# Shaping a minibinder against ribose 5-phosphate isomerase B

The target is a bacterial sugar-phosphate enzyme, ribose 5-phosphate isomerase B/allose 6-phosphate isomerase. Its site spans helices, a short strand and loops, mixing hydrophobic and charged side chains.

Target sequence: MKLAIGNDHVAVEMKNQIKAYLEEKGIEVIDVGTNSTERFNYPISGYKVAKLVASGKVDGGVLICGTGIGISLAANKVKGIRACACSEPYSAKLSKQHNNSNIIAFGARVIGIETAKMIVDEWLGAKYEGGRHQVRIDMISEIENTGHLKAADED

Starting binder, 77 residues with three helices: GEEPPTVEEHRALYAEMEAVGENGEDPTEVRRKHRDMLRRNMRAQGYSEEEISEVVAEVAEYNRAAGNELFDPSENS

Predicted starting complex, target first:
């Protein structure tokens, strides 16, 4: 398994801790983030990880900023990306099981390293369930590809 | 100052969240515990109460917009 990881300046320490944790599990990690604590624009890391995931060069990604929210929003602008920001591991599990997330995000200001490890563990261990969930994912893809949603526009 | 949540507290809360989510139970108590855990973690890092309230509100709005009512910490704000 190969993952990309990216961060902003707030999350340098947590990113390196999570990178090391993933490597201990035998996962190859491509770090496109920053190791400087000087101000760093999170959309840069969000974009880089998202492009690697969307192109199939990695199997998924991890993004870390202050809350995880902004960096995931940036990643979600890349076609094919389903980035979910989580502050606890159960939502991370469901994001894979129900939403087939391919990037998980969290916030170094909001959670500690033990919660971050649990988020990553549950996300990696979860399997997409398909079935009824695919209907909604297809609707998300329709919006992404066309800018419209037929079901809502034709009511 | 306030102590950060322990590893044992994290594990206990996650197990409770999973049980509540899987069984469709009332999430009120797990929401409260989750909010308290986020606030404790931010206080342990030295954030002001104003910053904590702003961040918790942002997380709550994100979860509400995503339909994740189980982990919406805004219930008691």
């Amino acid at each position: 398994m190969k993952l990309a990881i990216g961060n902003d300046h707030v999350a340098v320490e947590m990113k390196n801790q999570i990178k090391a944790y993933l490597e201990e599990k035998g996962i190859e990690v491509i770090d496109v983030g920053t190791n400087s604590t000087e101000r760093f624009n999170y959309p840069i890391s969000g974009y880089k990880v998202a492009k690697l995931v969307a192109s199939g060069k990695v199997d998924g990604g991890v993004l870390i900023c202050g809350t995880g929210i902004g960096i995931s929003l940036a990643a979600n602008k890349v076609k094919g990306i389903r980035a979910c920001a989580c502050s606890e591991p159960y939502s991370a599990k469901l994001s894979k099981q129900h939403n087939n997330s391919n990037i998980i995000a969290f916030g170094a200001r909001v959670i500690g390293i033990e919660t971050a490890k649990m988020i990553v563990d549950e996300w990696l261990g979860a399997k997409y369930e398909g079935g009824r969930h695919q209907v909604r994912i297809d609707m998300i893809s329709e919006i992404e590809n066309t800018g419209h949603l037929k079901a809502a526009d034709e009511d | 100052g306030e102590e950060p949540p322990t590893v044992e507290e994290h594990r206990a809360l996650y197990a409770e969240m999973e049980a509540v989510g899987e069984n469709g139970e009332d999430p009120t108590e797990v929401r409260r515990k989750h909010r308290d855990m986020l606030r404790r973690n931010m206080r342990a890092q030295g954030y002001s109460e104003e910053e904590i309230s702003e961040v918790v509100a942002e997380v709550a709005e994100y979860n509400r917009a995503a339909g994740n009512e189980l982990f919406d910490p805004s219930e008691n704000s």

All structures and outcomes here are computed, and no experiment supports them. Each mutant is built on the baseline, the best design so far, which changes only where stated. Target residues are marked as such; all others are the binder's.

1. Problem: R11, in helix 1, rests against target M118. What does R to M at position 11 do? Solution: The mutant comes out behind in the prediction. Methionine keeps the same contact, so the lost charge may be what matters.

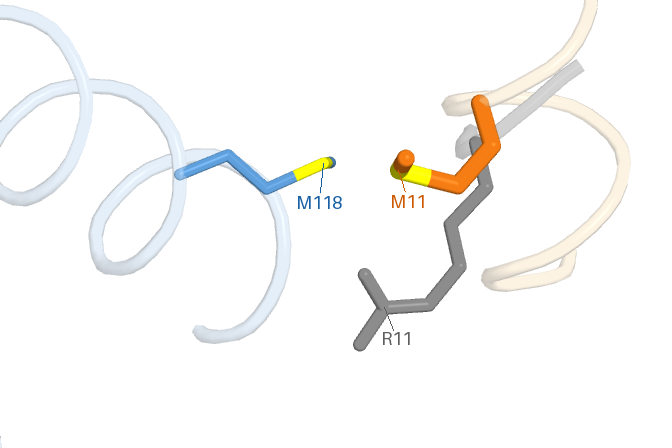
R to M at position 11 beside target M118, with the old side chain gray, the new one orange and the target blue. Each close-up shows one of several predicted models, with close polar atoms joined by dashes; only those that persist from model to model count as bonds in the text.

2. Problem: Q45, in helix 2, hydrogen-bonds to the backbone of target A108 and R109. How does Q to Y at position 45 fare? Solution: The modelled interface deteriorates sharply. No reliable pose emerges; the ring probably cannot reproduce the amide's bonds.

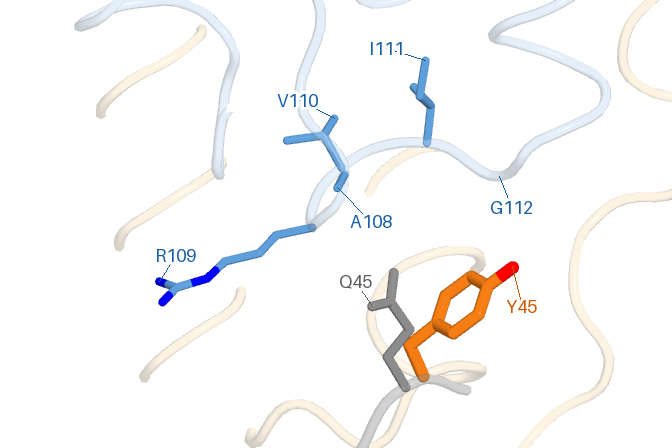
Q to Y at position 45, with target A108 through G112.

3. Problem: E58, in helix 3, lies against target I69. What follows from E to N at position 58? Solution: It falls far behind in the prediction. The binder's placement becomes uncertain, perhaps because asparagine lacks glutamate's reach and charge.

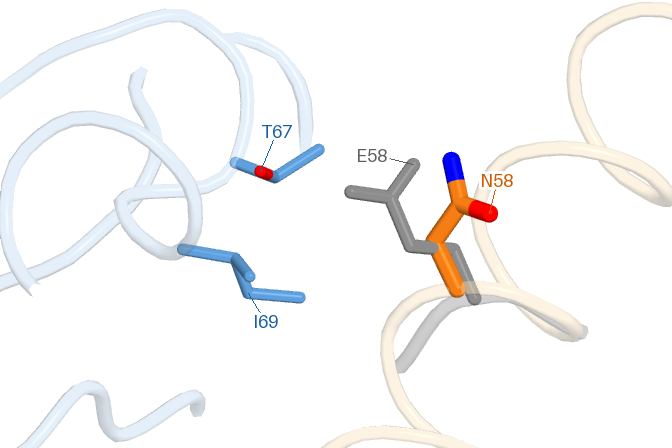
E to N at position 58, with target T67 and I69.

4. Problem: G21, in helix 1, grazes target Y90. What about G to P at position 21? Solution: The modelled interface deteriorates. The pose is unresolved; proline, lacking a backbone NH, plausibly disturbs the helix.

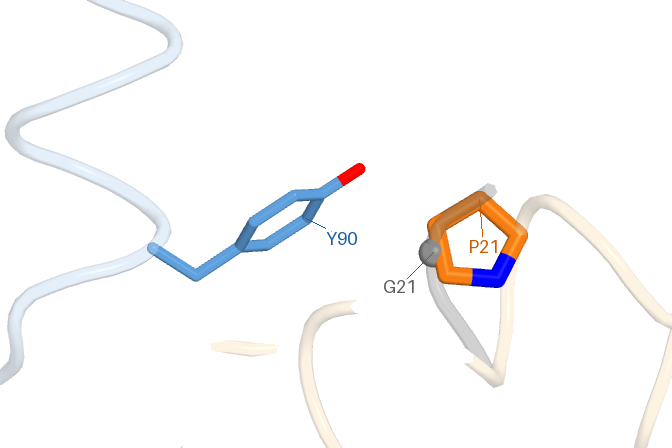
G to P at position 21, overlaid on the earlier pose, with target Y90.

5. Problem: M42, in helix 2, brushes target R109 and V110. What does M to Y at position 42 bring? Solution: The prediction puts it far behind. No dependable pose forms, suggesting too little room for a rigid ring.

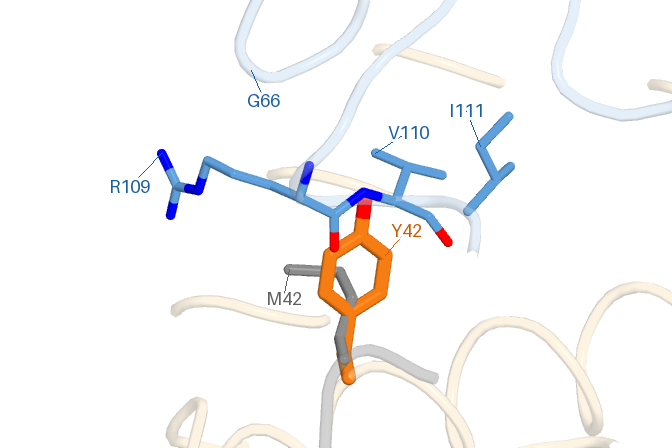
M to Y at position 42, overlaid on the earlier pose, with target G66 and R109 through I111.

6. Problem: R11 still lies against target M118. How does R to I at position 11 compare? Solution: This mutant comes out behind in the prediction. Its placement is uncertain; a branched hydrophobic residue may suit this helical position poorly.

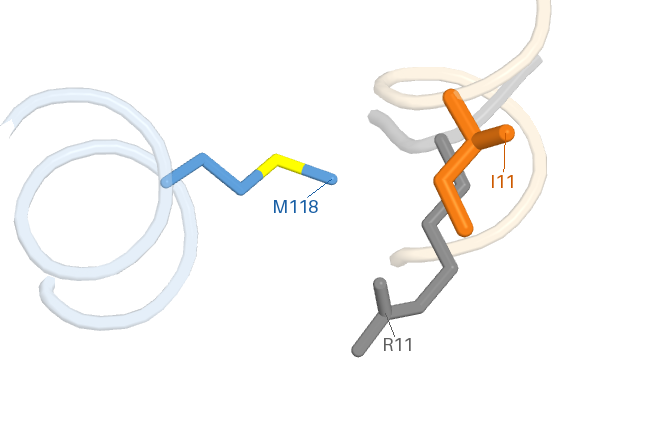
R to I at position 11, with target M118.

7. Problem: V55, in helix 3, lightly touches target T67, R109 and V110. What does V to I at position 55 change? Solution: The modelled interface improves, and this becomes the baseline. Isoleucine keeps those light contacts, while H10 gains packing against target T115. The extra carbon may fill space better, though the local contacts do not show it.

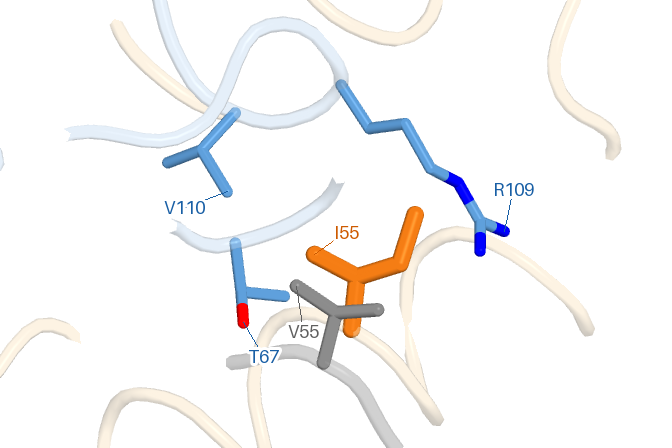
V to I at position 55, with target T67, R109 and V110.

8. Problem: R11 now only grazes target M118. What happens with R to E at position 11? Solution: The prediction is about level, and arginine stays. Glutamate grazes the same residue. Since both hydrophobic replacements fall behind, polarity seems more important here than the sign of the charge.

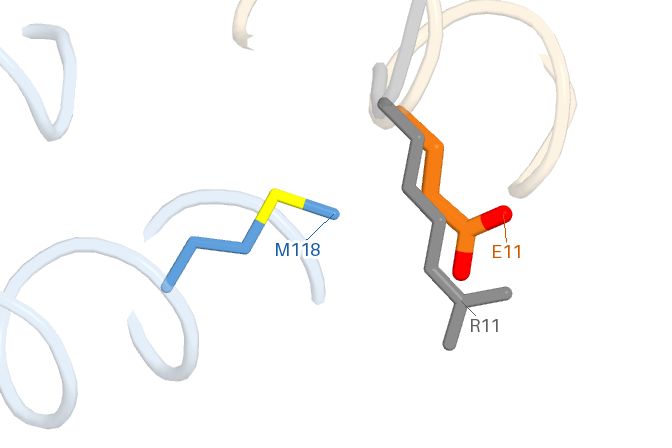
R to E at position 11, with target M118.

9. Problem: Y62, in helix 3, sits against target I69 and A85 and hydrogen-bonds to the latter's backbone. How does Y to R at position 62 fare? Solution: The modelled interface deteriorates greatly. Arginine retains only target I69, and E58 loses a hydrogen bond to target T67. Tyrosine's ring and hydroxyl probably fit the strand better.

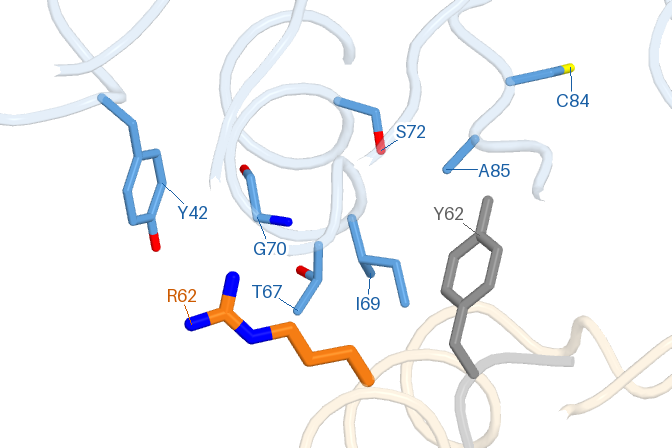
Y to R at position 62, with target residues including T67, I69 and A85.

10. Problem: I55 skims target T67, R109 and V110. What comes of I to F at position 55? Solution: It lands far behind in the prediction, without a trustworthy pose. A space that accepts valine and prefers isoleucine is probably too tight for phenylalanine.

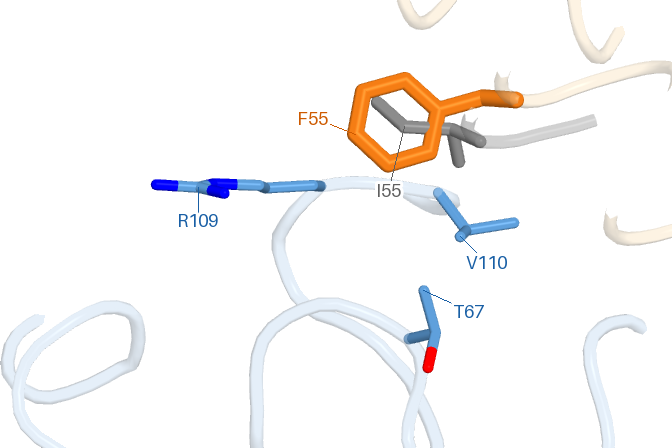
I to F at position 55, with target T67, R109 and V110.

11. Problem: L38, in helix 2, leans on target V110. What does L to E at position 38 do? Solution: The modelled interface deteriorates. Glutamate keeps that contact and hydrogen-bonds to target S87, but Y62 and N68 lose hydrogen bonds and L70 leaves target Y90. A charge beside hydrophobic target V110 may unsettle the wider fit.

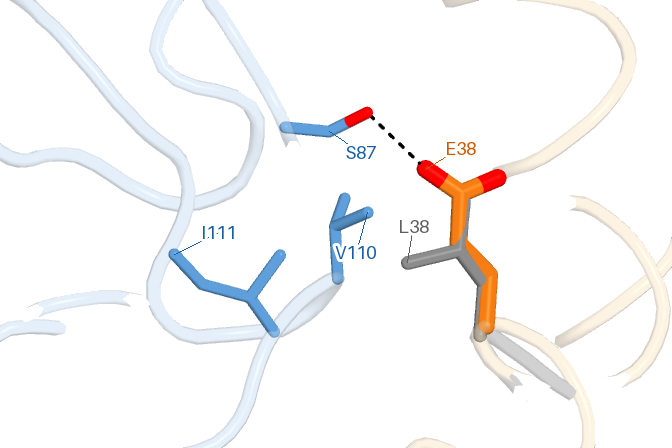
L to E at position 38, with target S87, V110 and I111.

12. Problem: At that same contact with target V110, what about L to K at position 38? Solution: Lysine comes out behind in the prediction. It still meets target V110, and M42 and V59 gain contacts, but H34 and Y62 lose hydrogen bonds. With either charge unfavorable, this position apparently prefers a nonpolar side chain.

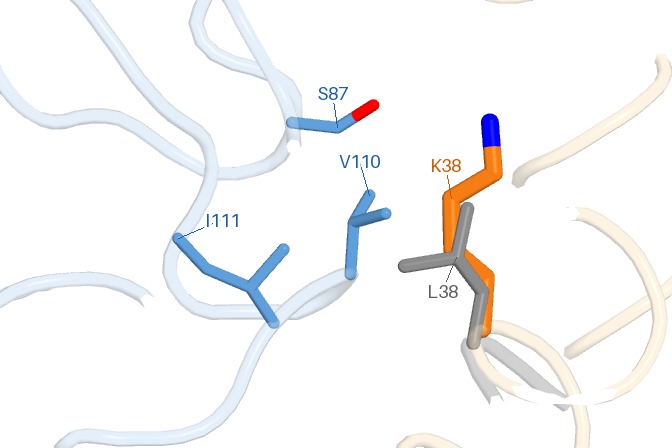
L to K at position 38, with target S87, V110 and I111.

13. Problem: E22, in helix 1, hydrogen-bonds to target Y90, L38 meets target V110, and loop residue F71 covers target E88, Y90 and S91. How do E to D at position 22, L to E at position 38 and F to R at position 71 fare together? Solution: The modelled interface deteriorates severely. D22 still bonds to target Y90 and E38 adds target S87, but R71 finds no lasting partner, and H34, Y62 and N68 lose hydrogen bonds. Losing the ring may compound the cost already seen for E38.

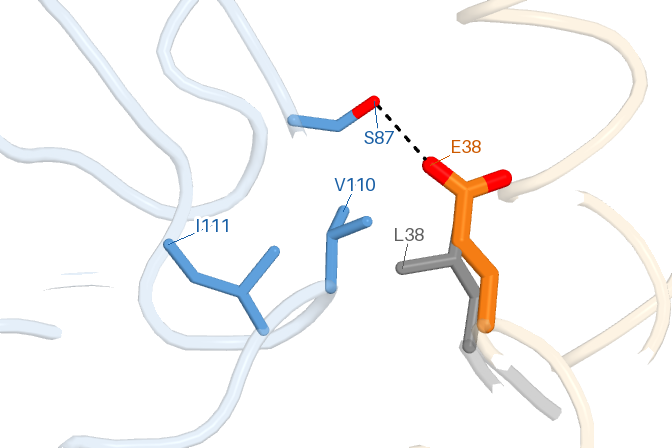
L to E at position 38 within the combined mutant, with target S87, V110 and I111.

14. Problem: L38 and, more lightly, I55 touch target V110, while Y62 engages target I69 and A85. What follows from L to K at position 38, I to M at position 55 and Y to E at position 62? Solution: The combination comes out far behind in the prediction. No reliable pose remains. Charges at two hydrophobic contacts are a plausible cause, though the individual shares are unknown.

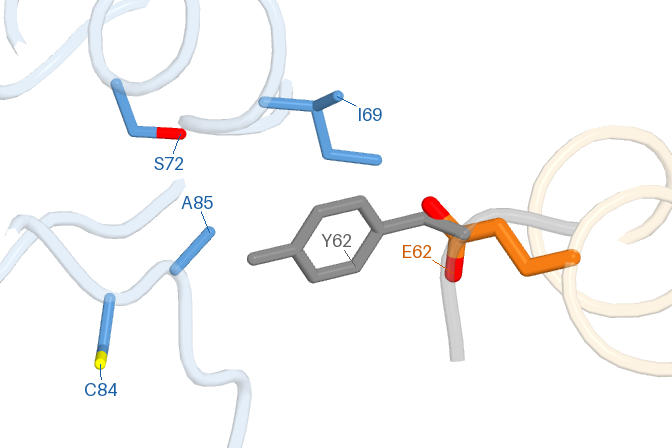
Y to E at position 62, overlaid on the earlier pose, with target I69, S72, C84 and A85.

15. Problem: V7, in helix 1, rests on target E114; D36, in helix 2, has no steady target partner; loop residue N68 hydrogen-bonds to target S91. What do V to L at position 7, D to N at position 36 and N to P at position 68 do? Solution: The mutant comes out ahead in the prediction, and all three enter the baseline. L7 grazes target E114 and M118, N36 remains unengaged, and P68 brushes target S95 and N99. Hydrogen bonds from positions 34, 47 and 68 disappear, so contacts hardly explain the gain. Proline may steady the loop, but its effect is not isolated.

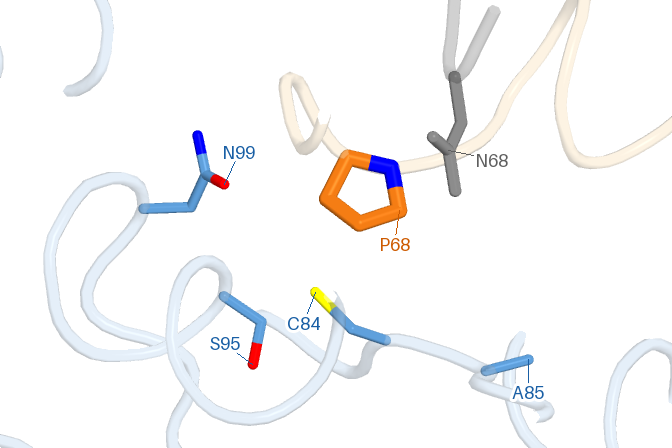
N to P at position 68, the old binder overlaid on the new pose, with target C84, A85, S95 and N99.

16. Problem: L38 contacts target S87 and V110, E58 bonds to target T67 and touches target I69, and loop residue L70 meets target S91. What about L to W at position 38, E to I at position 58 and L to V at position 70? Solution: The modelled interface deteriorates steeply, leaving the pose uncertain. Tryptophan's bulk or the loss of glutamate's hydrogen bond could contribute.

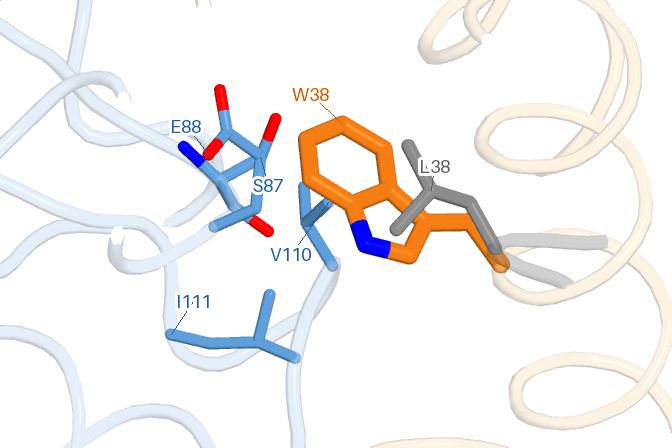
L to W at position 38, overlaid on the earlier pose, with target S87, E88, V110 and I111.

17. Problem: H10, in helix 1, hydrogen-bonds to target T115. How does H to L at position 10 fare? Solution: The modelled interface improves, and leucine joins the baseline. It lightly touches target E114, T115 and M118, while Q45 gains packing against target R109. A helix-favoring nonpolar residue near the target's methionine may outweigh the lost bond.

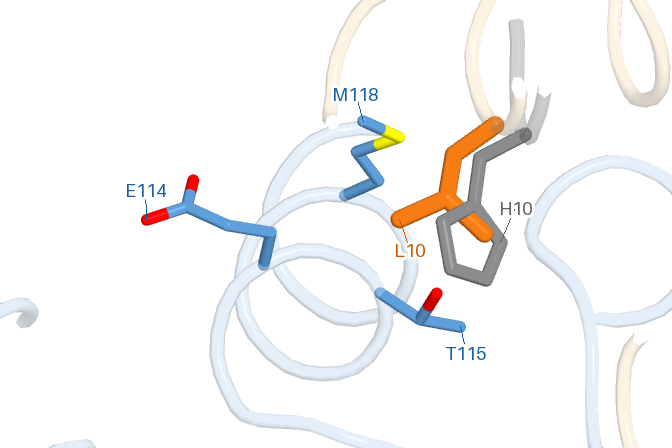
H to L at position 10, with target E114, T115 and M118.

18. Problem: In helix 1, R11 grazes target M118; Y14 nestles among target E88, P89, T115 and M118, bonding to the threonine; E18 touches target Y90 and salt-bridges target K93. What comes of R to K at position 11, Y to E at position 14 and E to D at position 18? Solution: Together they fall behind in the prediction. K11 and D18 preserve their contacts. E14 bonds to the backbone of target Y90 but lies near target E88 and E122, so repulsion is a likely cost.

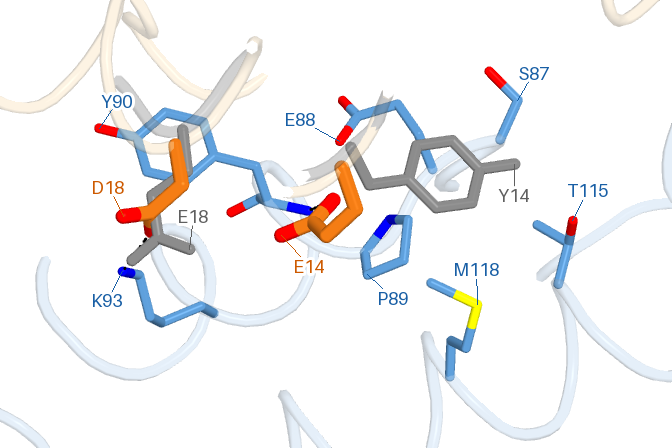
Y to E at position 14 and E to D at position 18, with target residues including E88, P89, Y90 and K93.

19. Problem: Y14, E22 and Y62 touch and hydrogen-bond to target T115, Y90 and A85, respectively. What happens with Y to T at position 14, E to Y at position 22 and Y to F at position 62? Solution: The modelled interface deteriorates greatly. The binder shifts: T14 keeps only target P89, Y22 merely skims the surface, and F62 packs without the backbone bond. These combined losses probably account for the result.

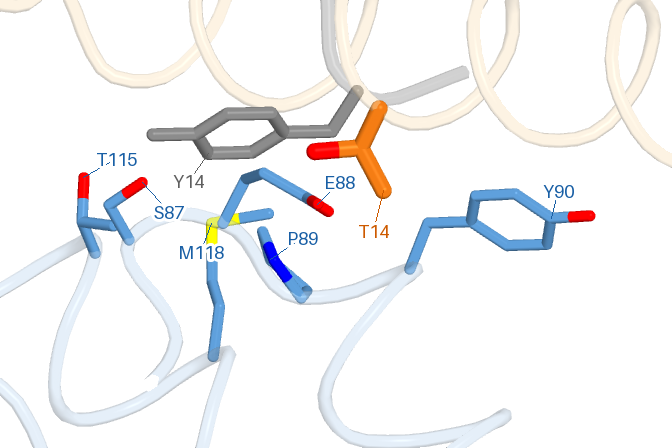
Y to T at position 14, with target S87 through Y90, T115 and M118.

The best design is mutant 17, carrying L7, L10, N36, I55 and P68. It comes out far ahead of the start in the prediction, with a confidently modelled interface.

Final sequence: GEEPPTLEELRALYAEMEAVGENGEDPTEVRRKHRNMLRRNMRAQGYSEEEISEIVAEVAEYNRAAGPELFDPSENS

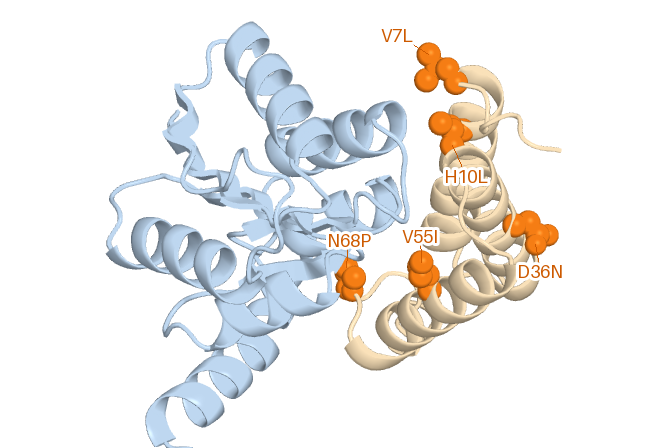
The final complex, with the target pale blue, the binder pale orange and side chains that differ from the start as orange spheres.

What does this target want? The predictions favor tyrosines that both pack and hydrogen-bond: Y14 at target P89 and T115, and Y62 at target I69 and A85. They favor leucine at 38 beside target V110, an amide at 45 for the target's loop backbone, and glutamate at 58 beside target I69. In the final model, E18 and E22 engage the patch around target Y90 and K93, P68 settles against target C84, S91, L94 and S95, and D72 and E75 salt-bridge target R136 and R132.

Among the lighter contacts, the predictions favor isoleucine at 55, leucine at 10 and a charged residue at 11. They disfavor rings at 42, 45 and 55, charge at 38 or 62, proline at 21 and, judging only from a combined mutant, an acid at 14.